# Substitutions in a minibinder against an RNA polymerase sigma-70 region 2 domain-containing protein

The target is an RNA polymerase sigma-70 region 2 domain-containing protein from Eubacteriales.

Target sequence: MTDDEKIIDMFFERSEQGIRELDMKYGKICHNLSYNIVNNRQDAEECVNDAYLGAWNAIPPVRPNPLLAYIVKIVRNISLKIYWRKEAAKRSGHYKIALEEIEGCIADRKTVEDEIEARELARIIAGF

Starting minibinder: SPYTLAELLAMRETVRREYHAADARYLAGEKTPEMIARLDGLIDDMITVLSWRVQVEEEEAAQ

Structure prediction before any mutation:
């Protein structure tokens, strides 16, 4: 995958390839995080695309490090705004995503397929 | 990367402990704007720590 510094260089050069490289590298993490917040595939896609536009407008001159932290924080903030807009009838002051869901999205890069494979492996190990 | 994997593991455990302690206070009734900001900041800290771990793991895989 493309190095983060090279992706940022593409943004500085105003090359739209930088957005495509960002999406190829971190798009699954961004989309999964947004989906966990908004629970709607189309809204999650819109949130992630809005985050890329935000990064495009901030870079240059911002040179974020780590790039993943930068983009994930933007995705989360946009996704929370959408969530609270739709939940206008609820007046709770705190979003309830557990820390473990953040950890799952970033640290484990899990998919449904990965979770199924991990459970099947655990069954095999336990049967010995 | 300014951190080793061992340092990032220790940082992750610290953030996890502080988050759960703050969350317990929040659930017990301390629902102040300051506590909400603290919980949100701890989430931001976890995002940062995990993002450095991804970067370090990529650097090690490229060797």
């Amino acid at each position: 995958m493309t190095d983060d510094e090279k992706i940022i260089d593409m943004f500085f050069e105003r090359s739209e390839q930088g957005i495509r490289e960002l999406d190829m590298k971190y798009g699954k993490i961004c989309h999964n995080l947004s989906y966990n917040i908004v629970n709607n595939r189309q809204d999650a896609e819109e949130c992630v695309n809005d985050a890329y536009l935000g990064a495009w407008n901030a870079i240059p001159p911002v040179r974020p490090n780590p790039l993943l932290a930068y983009i994930v924080k933007i995705v989360r903030n946009i996704s929370l705004k959408i969530y609270w807009r739709k939940e206008a009838a609820k007046r709770s002051g705190h979003y309830k995503i557990a820390l473990e869901e953040i950890e799952g999205c970033i640290a484990d890069r899990k998919t449904v397929e990965d979770e199924i494979e991990a459970r099947e492996l655990a069954r095999i190990i336990a049967g010995f | 990367s300014p951190y080793t994997l061992a340092e990032l593991l220790a940082m992750r455990e610290t953030v996890r402990r502080e988050y759960h302690a703050a969350d317990a206070r929040y659930l017990a009734g301390e629902k102040t704007p300051e506590m909400i900001a603290r919980l949100d900041g701890l989430i931001d800290d976890m995002i940062t720590v995990l993002s450095w771990r991804v970067q370090v793991e990529e650097e090690e895989a490229a060797q």

All structures and binding outcomes here are computed predictions, not measurements.

## I47R

The first candidate, I47R, is predicted to bind far worse than the starting design, its parent. Ile47, on the binder's second helix, packs against target Ala69, Val72, Lys73 and Ile102. Arginine probably brings too much length and charge to this largely nonpolar patch beside a lysine, though the candidate has no reliable pose to confirm it.

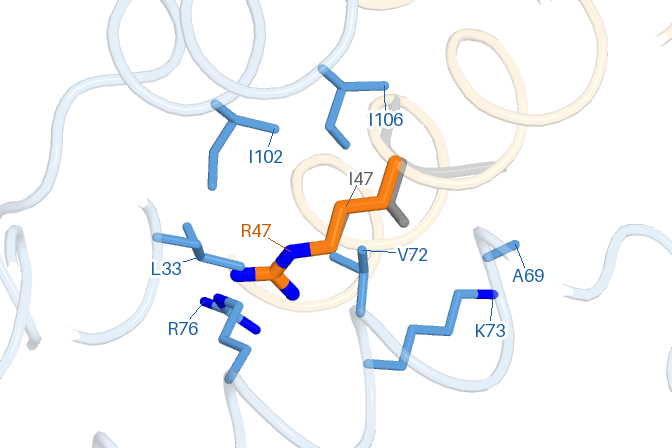
I47R laid onto the parent's pose near target Ala69, Val72, Lys73 and Ile102, with the old side chain gray, the new one orange and target residues blue. Only one of the repeated predictions is pictured each time, with dashes for its possible hydrogen bonds; some don't hold up in repeat predictions, and the text doesn't count them.

## M46L and I47K

With M46L and I47K, predicted binding is much weaker. The parent's Met46 rests against target Leu99 and Glu103. Leucine keeps that position hydrophobic, so the charge at 47 is the likelier problem, but the pose is uncertain and the effects cannot be separated.

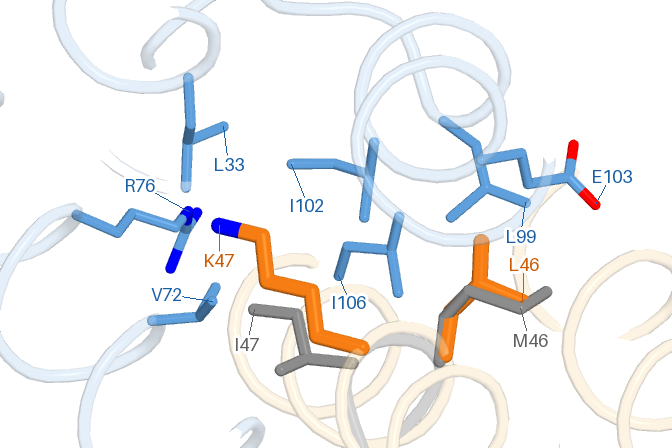
M46L and I47K overlaid on the parent's pose, with target Val72, Leu99, Ile102 and Glu103.

## I47W and S51L

Combining I47W with S51L greatly reduces predicted binding. Binder Ser51, a helical turn beyond Ile47, sits against target Pro66, Leu68 and Ala69 and hydrogen-bonds to the backbone of Ala69. Both replacements are hydrophobic but larger, and may hold the helix away from the target. No convincing bound arrangement emerges.

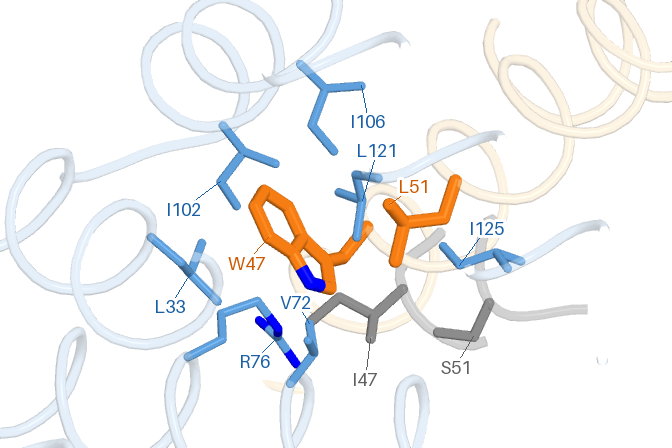
I47W and S51L, shown with target Leu33, Val72, Arg76, Ile102 and Ile106.

## I47N and L50N

The candidate carrying I47N and L50N is expected to be a much weaker binder. The parent's Leu50 lies on target Ile102, Glu103 and Ile106, continuing the nonpolar stripe from Ile47. The candidate cannot be docked with confidence, plausibly because its amides would give up water without finding good hydrogen-bond partners.

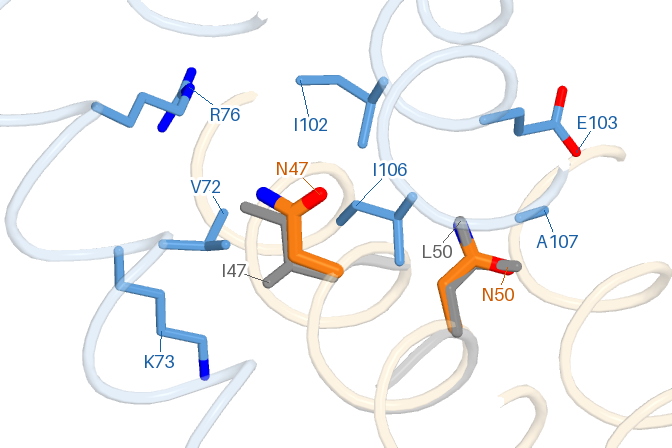
I47N and L50N on the parent's pose, near target Val72, Ile102, Glu103 and Ile106.

## R12E and R16F

Predicted binding is far weaker with R12E and R16F. Both arginines, on the binder's first helix, form salt bridges with target Glu103, and Arg16 also packs on Leu99. The substitutions remove both positive charges and put an acid near Glu103. Repulsion is a reasonable explanation, though there is no dependable pose to inspect.

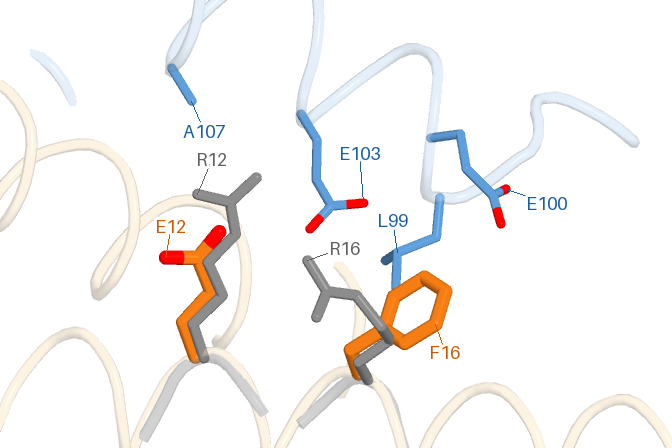
R12E and R16F superimposed on the parent's pose, beside target Leu99, Glu100 and Glu103.

## I43Q and S51M

Together, I43Q and S51M sharply reduce predicted binding, leaving the binder's placement unresolved. The parent's Ile43 nestles against target Arg76, Leu99 and Ile102. Glutamine makes that contact polar, while methionine adds bulk at 51, and either could be responsible.

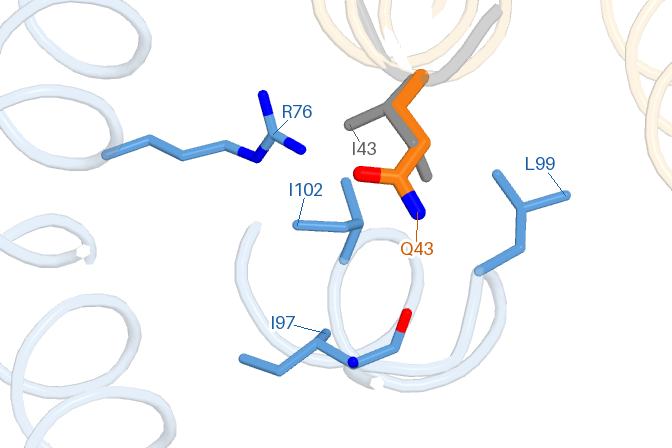
I43Q placed on the parent's pose, with target Arg76, Leu99 and Ile102.

## S51P

S51P alone is predicted to bind much worse. Proline lacks the hydroxyl that serine offers to the backbone of target Ala69, and it cannot donate a backbone hydrogen bond within its own helix. Distortion or crowding at this close approach may explain why no credible pose is found.

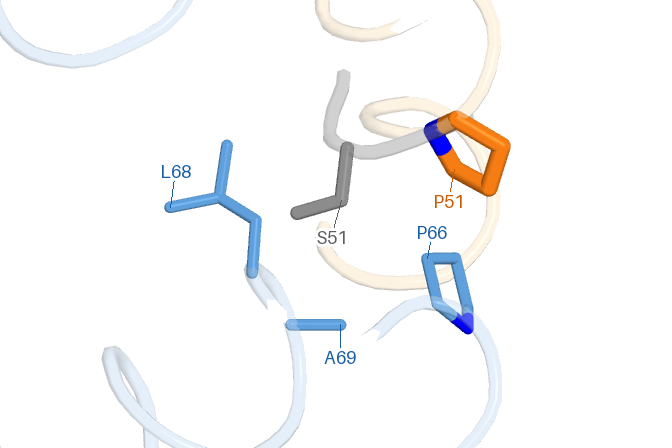
S51P laid onto the parent's pose, facing target Pro66, Leu68 and Ala69.

## S51L and E58A

For S51L with E58A, predicted binding is again much weaker. Binder Glu58, late in the second helix, forms a salt bridge with target Lys25, which alanine cannot keep. The pose is undetermined and neither substitution is isolated, but every larger residue tried at 51 has accompanied a large loss, suggesting little room there.

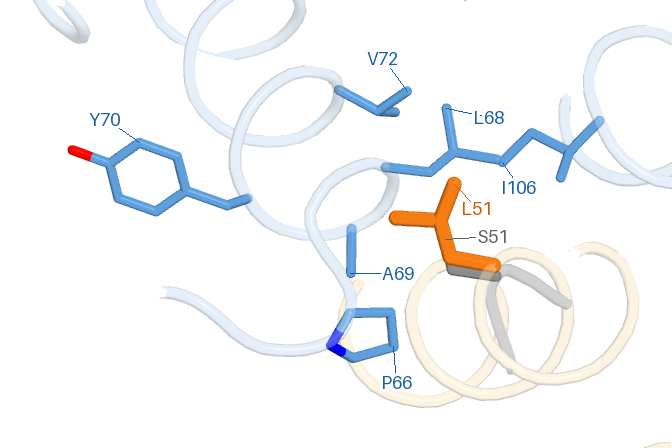
S51L overlaid on the parent's pose, near target Pro66, Leu68 and Ala69.

## E58R

E58R is expected to be a weaker binder. The parent's Glu58 lies near the like-charged target Asp4 as well as its partner Lys25. Arginine escapes the first repulsion but packs against Lys25, positive against positive, and the binder shifts. The lysine seems to be the more important neighbor. The starting design remains the parent.

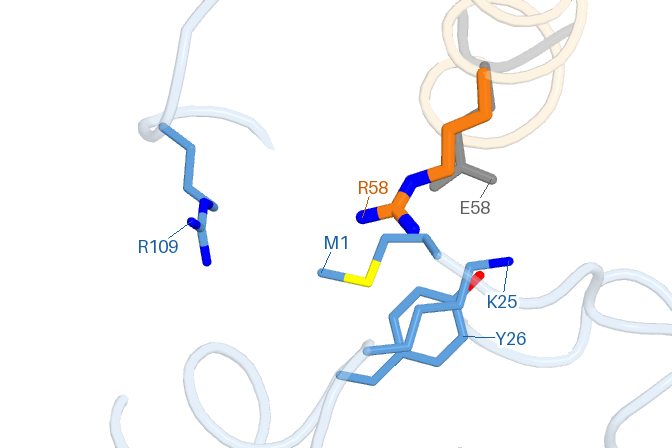
E58R with target Met1, Lys25, Tyr26 and Arg109.

## W52F

With W52F, predicted binding is improved. Binder Trp52, on the second helix, packs against Asn65 and Pro66 in a target loop, and phenylalanine keeps the same partners. The smaller ring may fit more comfortably, although the contacts do not explain the gain. This candidate becomes the parent.

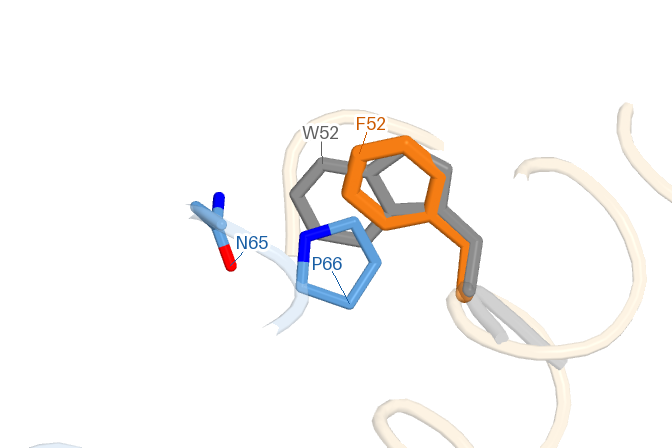
W52F beside target Asn65 and Pro66.

## D40R and I47V

The pair D40R and I47V is predicted to bind far worse, with no trustworthy pose. Binder Asp40 forms a salt bridge with target Arg76, so arginine would turn attraction into repulsion. Valine also shortens Ile47, which in this parent reaches target Ile106 too. The charge reversal looks more disruptive, but lost packing may contribute.

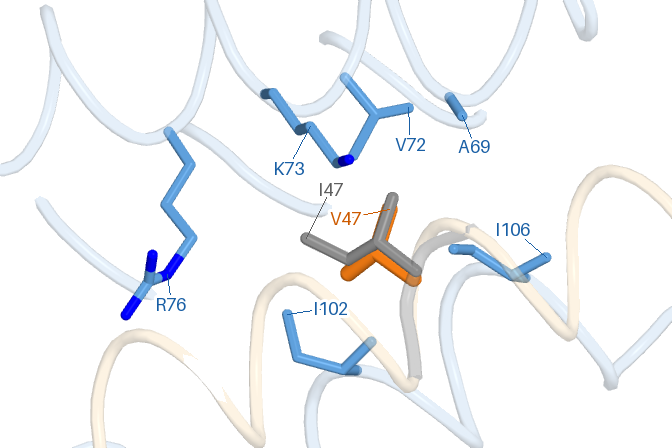
I47V on the parent's pose, among target Ala69, Val72, Lys73, Ile102 and Ile106.

## R12Q and D44N

Predicted binding is stronger with R12Q and D44N. Binder Gln12 replaces a salt bridge to target Glu103 with a hydrogen bond. On the second helix, Asn44 still packs against target Lys73 but gives up the aspartate's salt bridge to Arg76.

The contacts offer no clear reason for the gain. Binder Arg16 and Asp40 already pair with Glu103 and Arg76, so the extra charges may be dispensable. Both substitutions are carried forward.

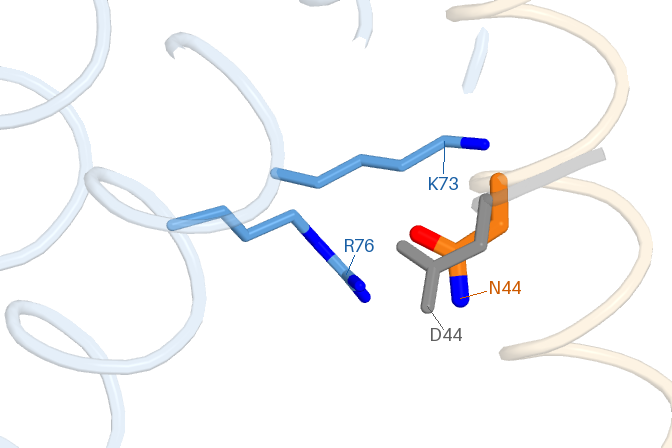
D44N with target Lys73 and Arg76.

## D23E and S51G

The candidate with D23E and S51G is expected to be a stronger binder. On the binder's first helix, Asp23 forms a salt bridge with target Lys96, whereas Glu23 finds no lasting partner. Gly51 loses the serine's hydrogen bond and only brushes target Pro66, Leu68 and Ala69. Binder Asn44 also loses its packing on Lys73.

These losses do not account for an improvement. Glycine may relieve crowding, which would fit the earlier results at 51, but it is not tested alone. The new parent includes both substitutions.

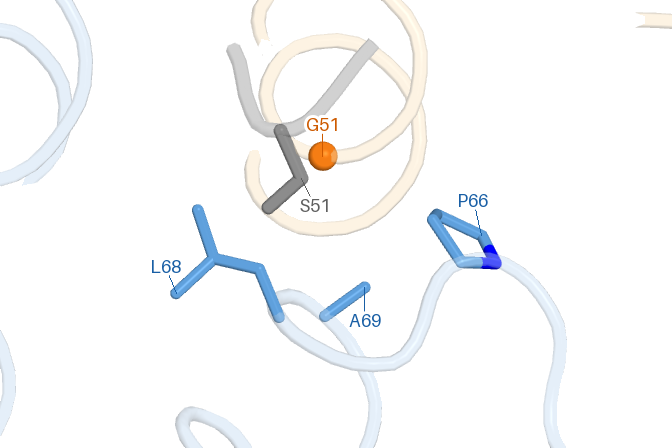
S51G opposite target Pro66, Leu68 and Ala69.

## Q12K

Q12K leaves predicted binding essentially unchanged. Lysine only grazes target Glu103, where glutamine makes a hydrogen bond. Elsewhere, binder Asn44 and Ile47 regain packing on target Lys73 and Ile102, respectively. A positive charge at 12 appears to offer no advantage, and the parent keeps Gln12.

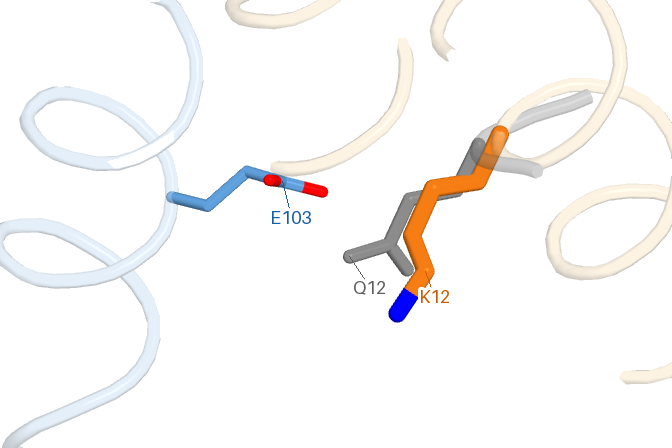
Q12K near target Glu103.

## L39M and R53A

With L39M and R53A, predicted binding is greatly reduced and the pose becomes unreliable. Both positions lie on the binder's second helix, where Leu39 has only slight contact with target Tyr95 and Arg53 with Ala107. Such marginal contacts do not explain the loss. One or both residues may instead support the binder's own fold.

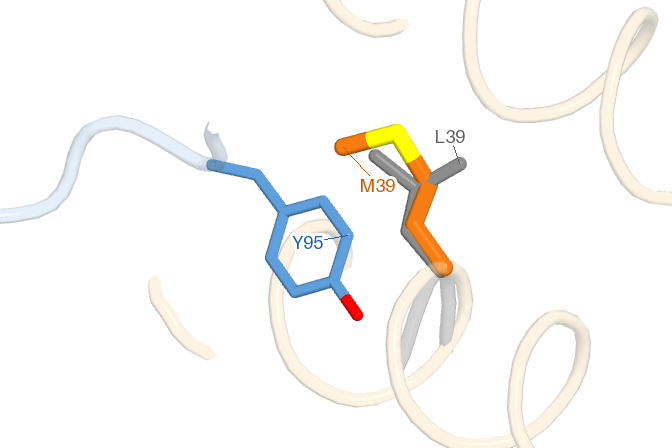
L39M laid onto the parent's pose, near target Tyr95.

## L39P

L39P is predicted to bind worse. Proline, like leucine, just skims target Tyr95, but binder Ile43, a turn along, no longer packs on target Leu99. Proline may disturb the helix enough to displace that neighbor. The parent keeps Leu39.

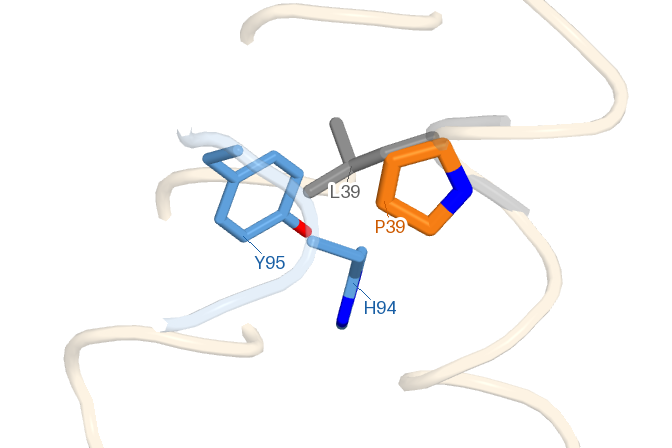
L39P with target His94 and Tyr95.

## F52I and Q55L

F52I together with Q55L gives much weaker predicted binding. In the parent, Phe52 covers target Asn65 and Pro66, and Gln55 hydrogen-bonds to Asn65. Both replacements pack on Pro66, and neither engages Asn65. Binder Ile47 and Val54 gain packing on target Ile102 and Arg109, respectively, which apparently does not compensate. Losing Asn65 is a plausible cause, though the substitutions are not tested separately. Neither is kept.

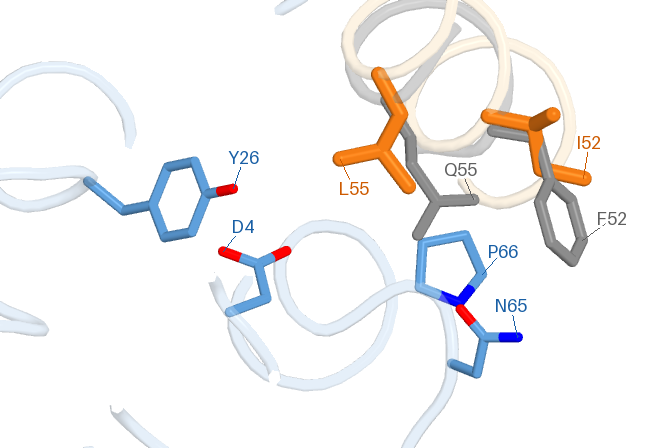
F52I and Q55L with target Asp4, Tyr26, Asn65 and Pro66.

## The resulting design

The best design carries R12Q, D23E, D44N, S51G and W52F. It is predicted to bind far better than the starting minibinder, and its interface is modelled with confidence.

Final sequence: SPYTLAELLAMQETVRREYHAAEARYLAGEKTPEMIARLDGLINDMITVLGFRVQVEEEEAAQ

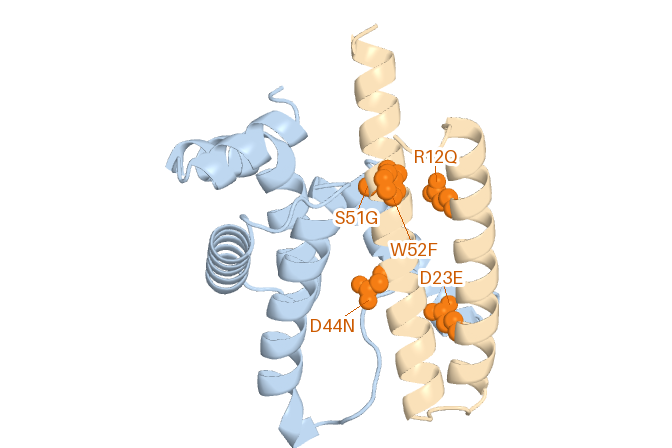
The whole final complex, with the target pale blue, the binder pale orange and the side chains that differ from the start as orange spheres.

## What the predictions favor against this target

The predictions favor a nonpolar stripe on the binder's second helix. Ile43, Met46, Ile47, Leu50 and Val54 cover a target surface that includes Leu68, Ala69, Val72, Leu99, Ile102 and Ile106. Isoleucine is the preferred residue at 47, although only arginine is tested there alone. Position 51 appears to need a very small residue, glycine or serine. Next to it, an aromatic ring at 52, preferably phenylalanine, and a hydrogen-bonding Gln55 suit the target's Asn65–Pro66 loop.

Around this stripe, the favored charge pairs are binder Arg16 with target Glu103, Asp40 with Arg76, and Glu58 with Lys25. Neutral amides serve at binder positions 12 and 44. The final model also has hydrogen bonds from binder Tyr19 and Tyr26 to the backbone of target Ile97 and Tyr95, from His20 to Glu100, and from Thr48 to Lys73, none of them tested by substitution.

The predictions argue against polar or charged groups in the stripe, bulk at 47 or 51, proline in the second helix, and like charges facing target Lys25, Arg76 or Glu103. They also advise caution with lightly contacting residues such as binder Leu39 and Arg53, which may matter more than their contacts suggest.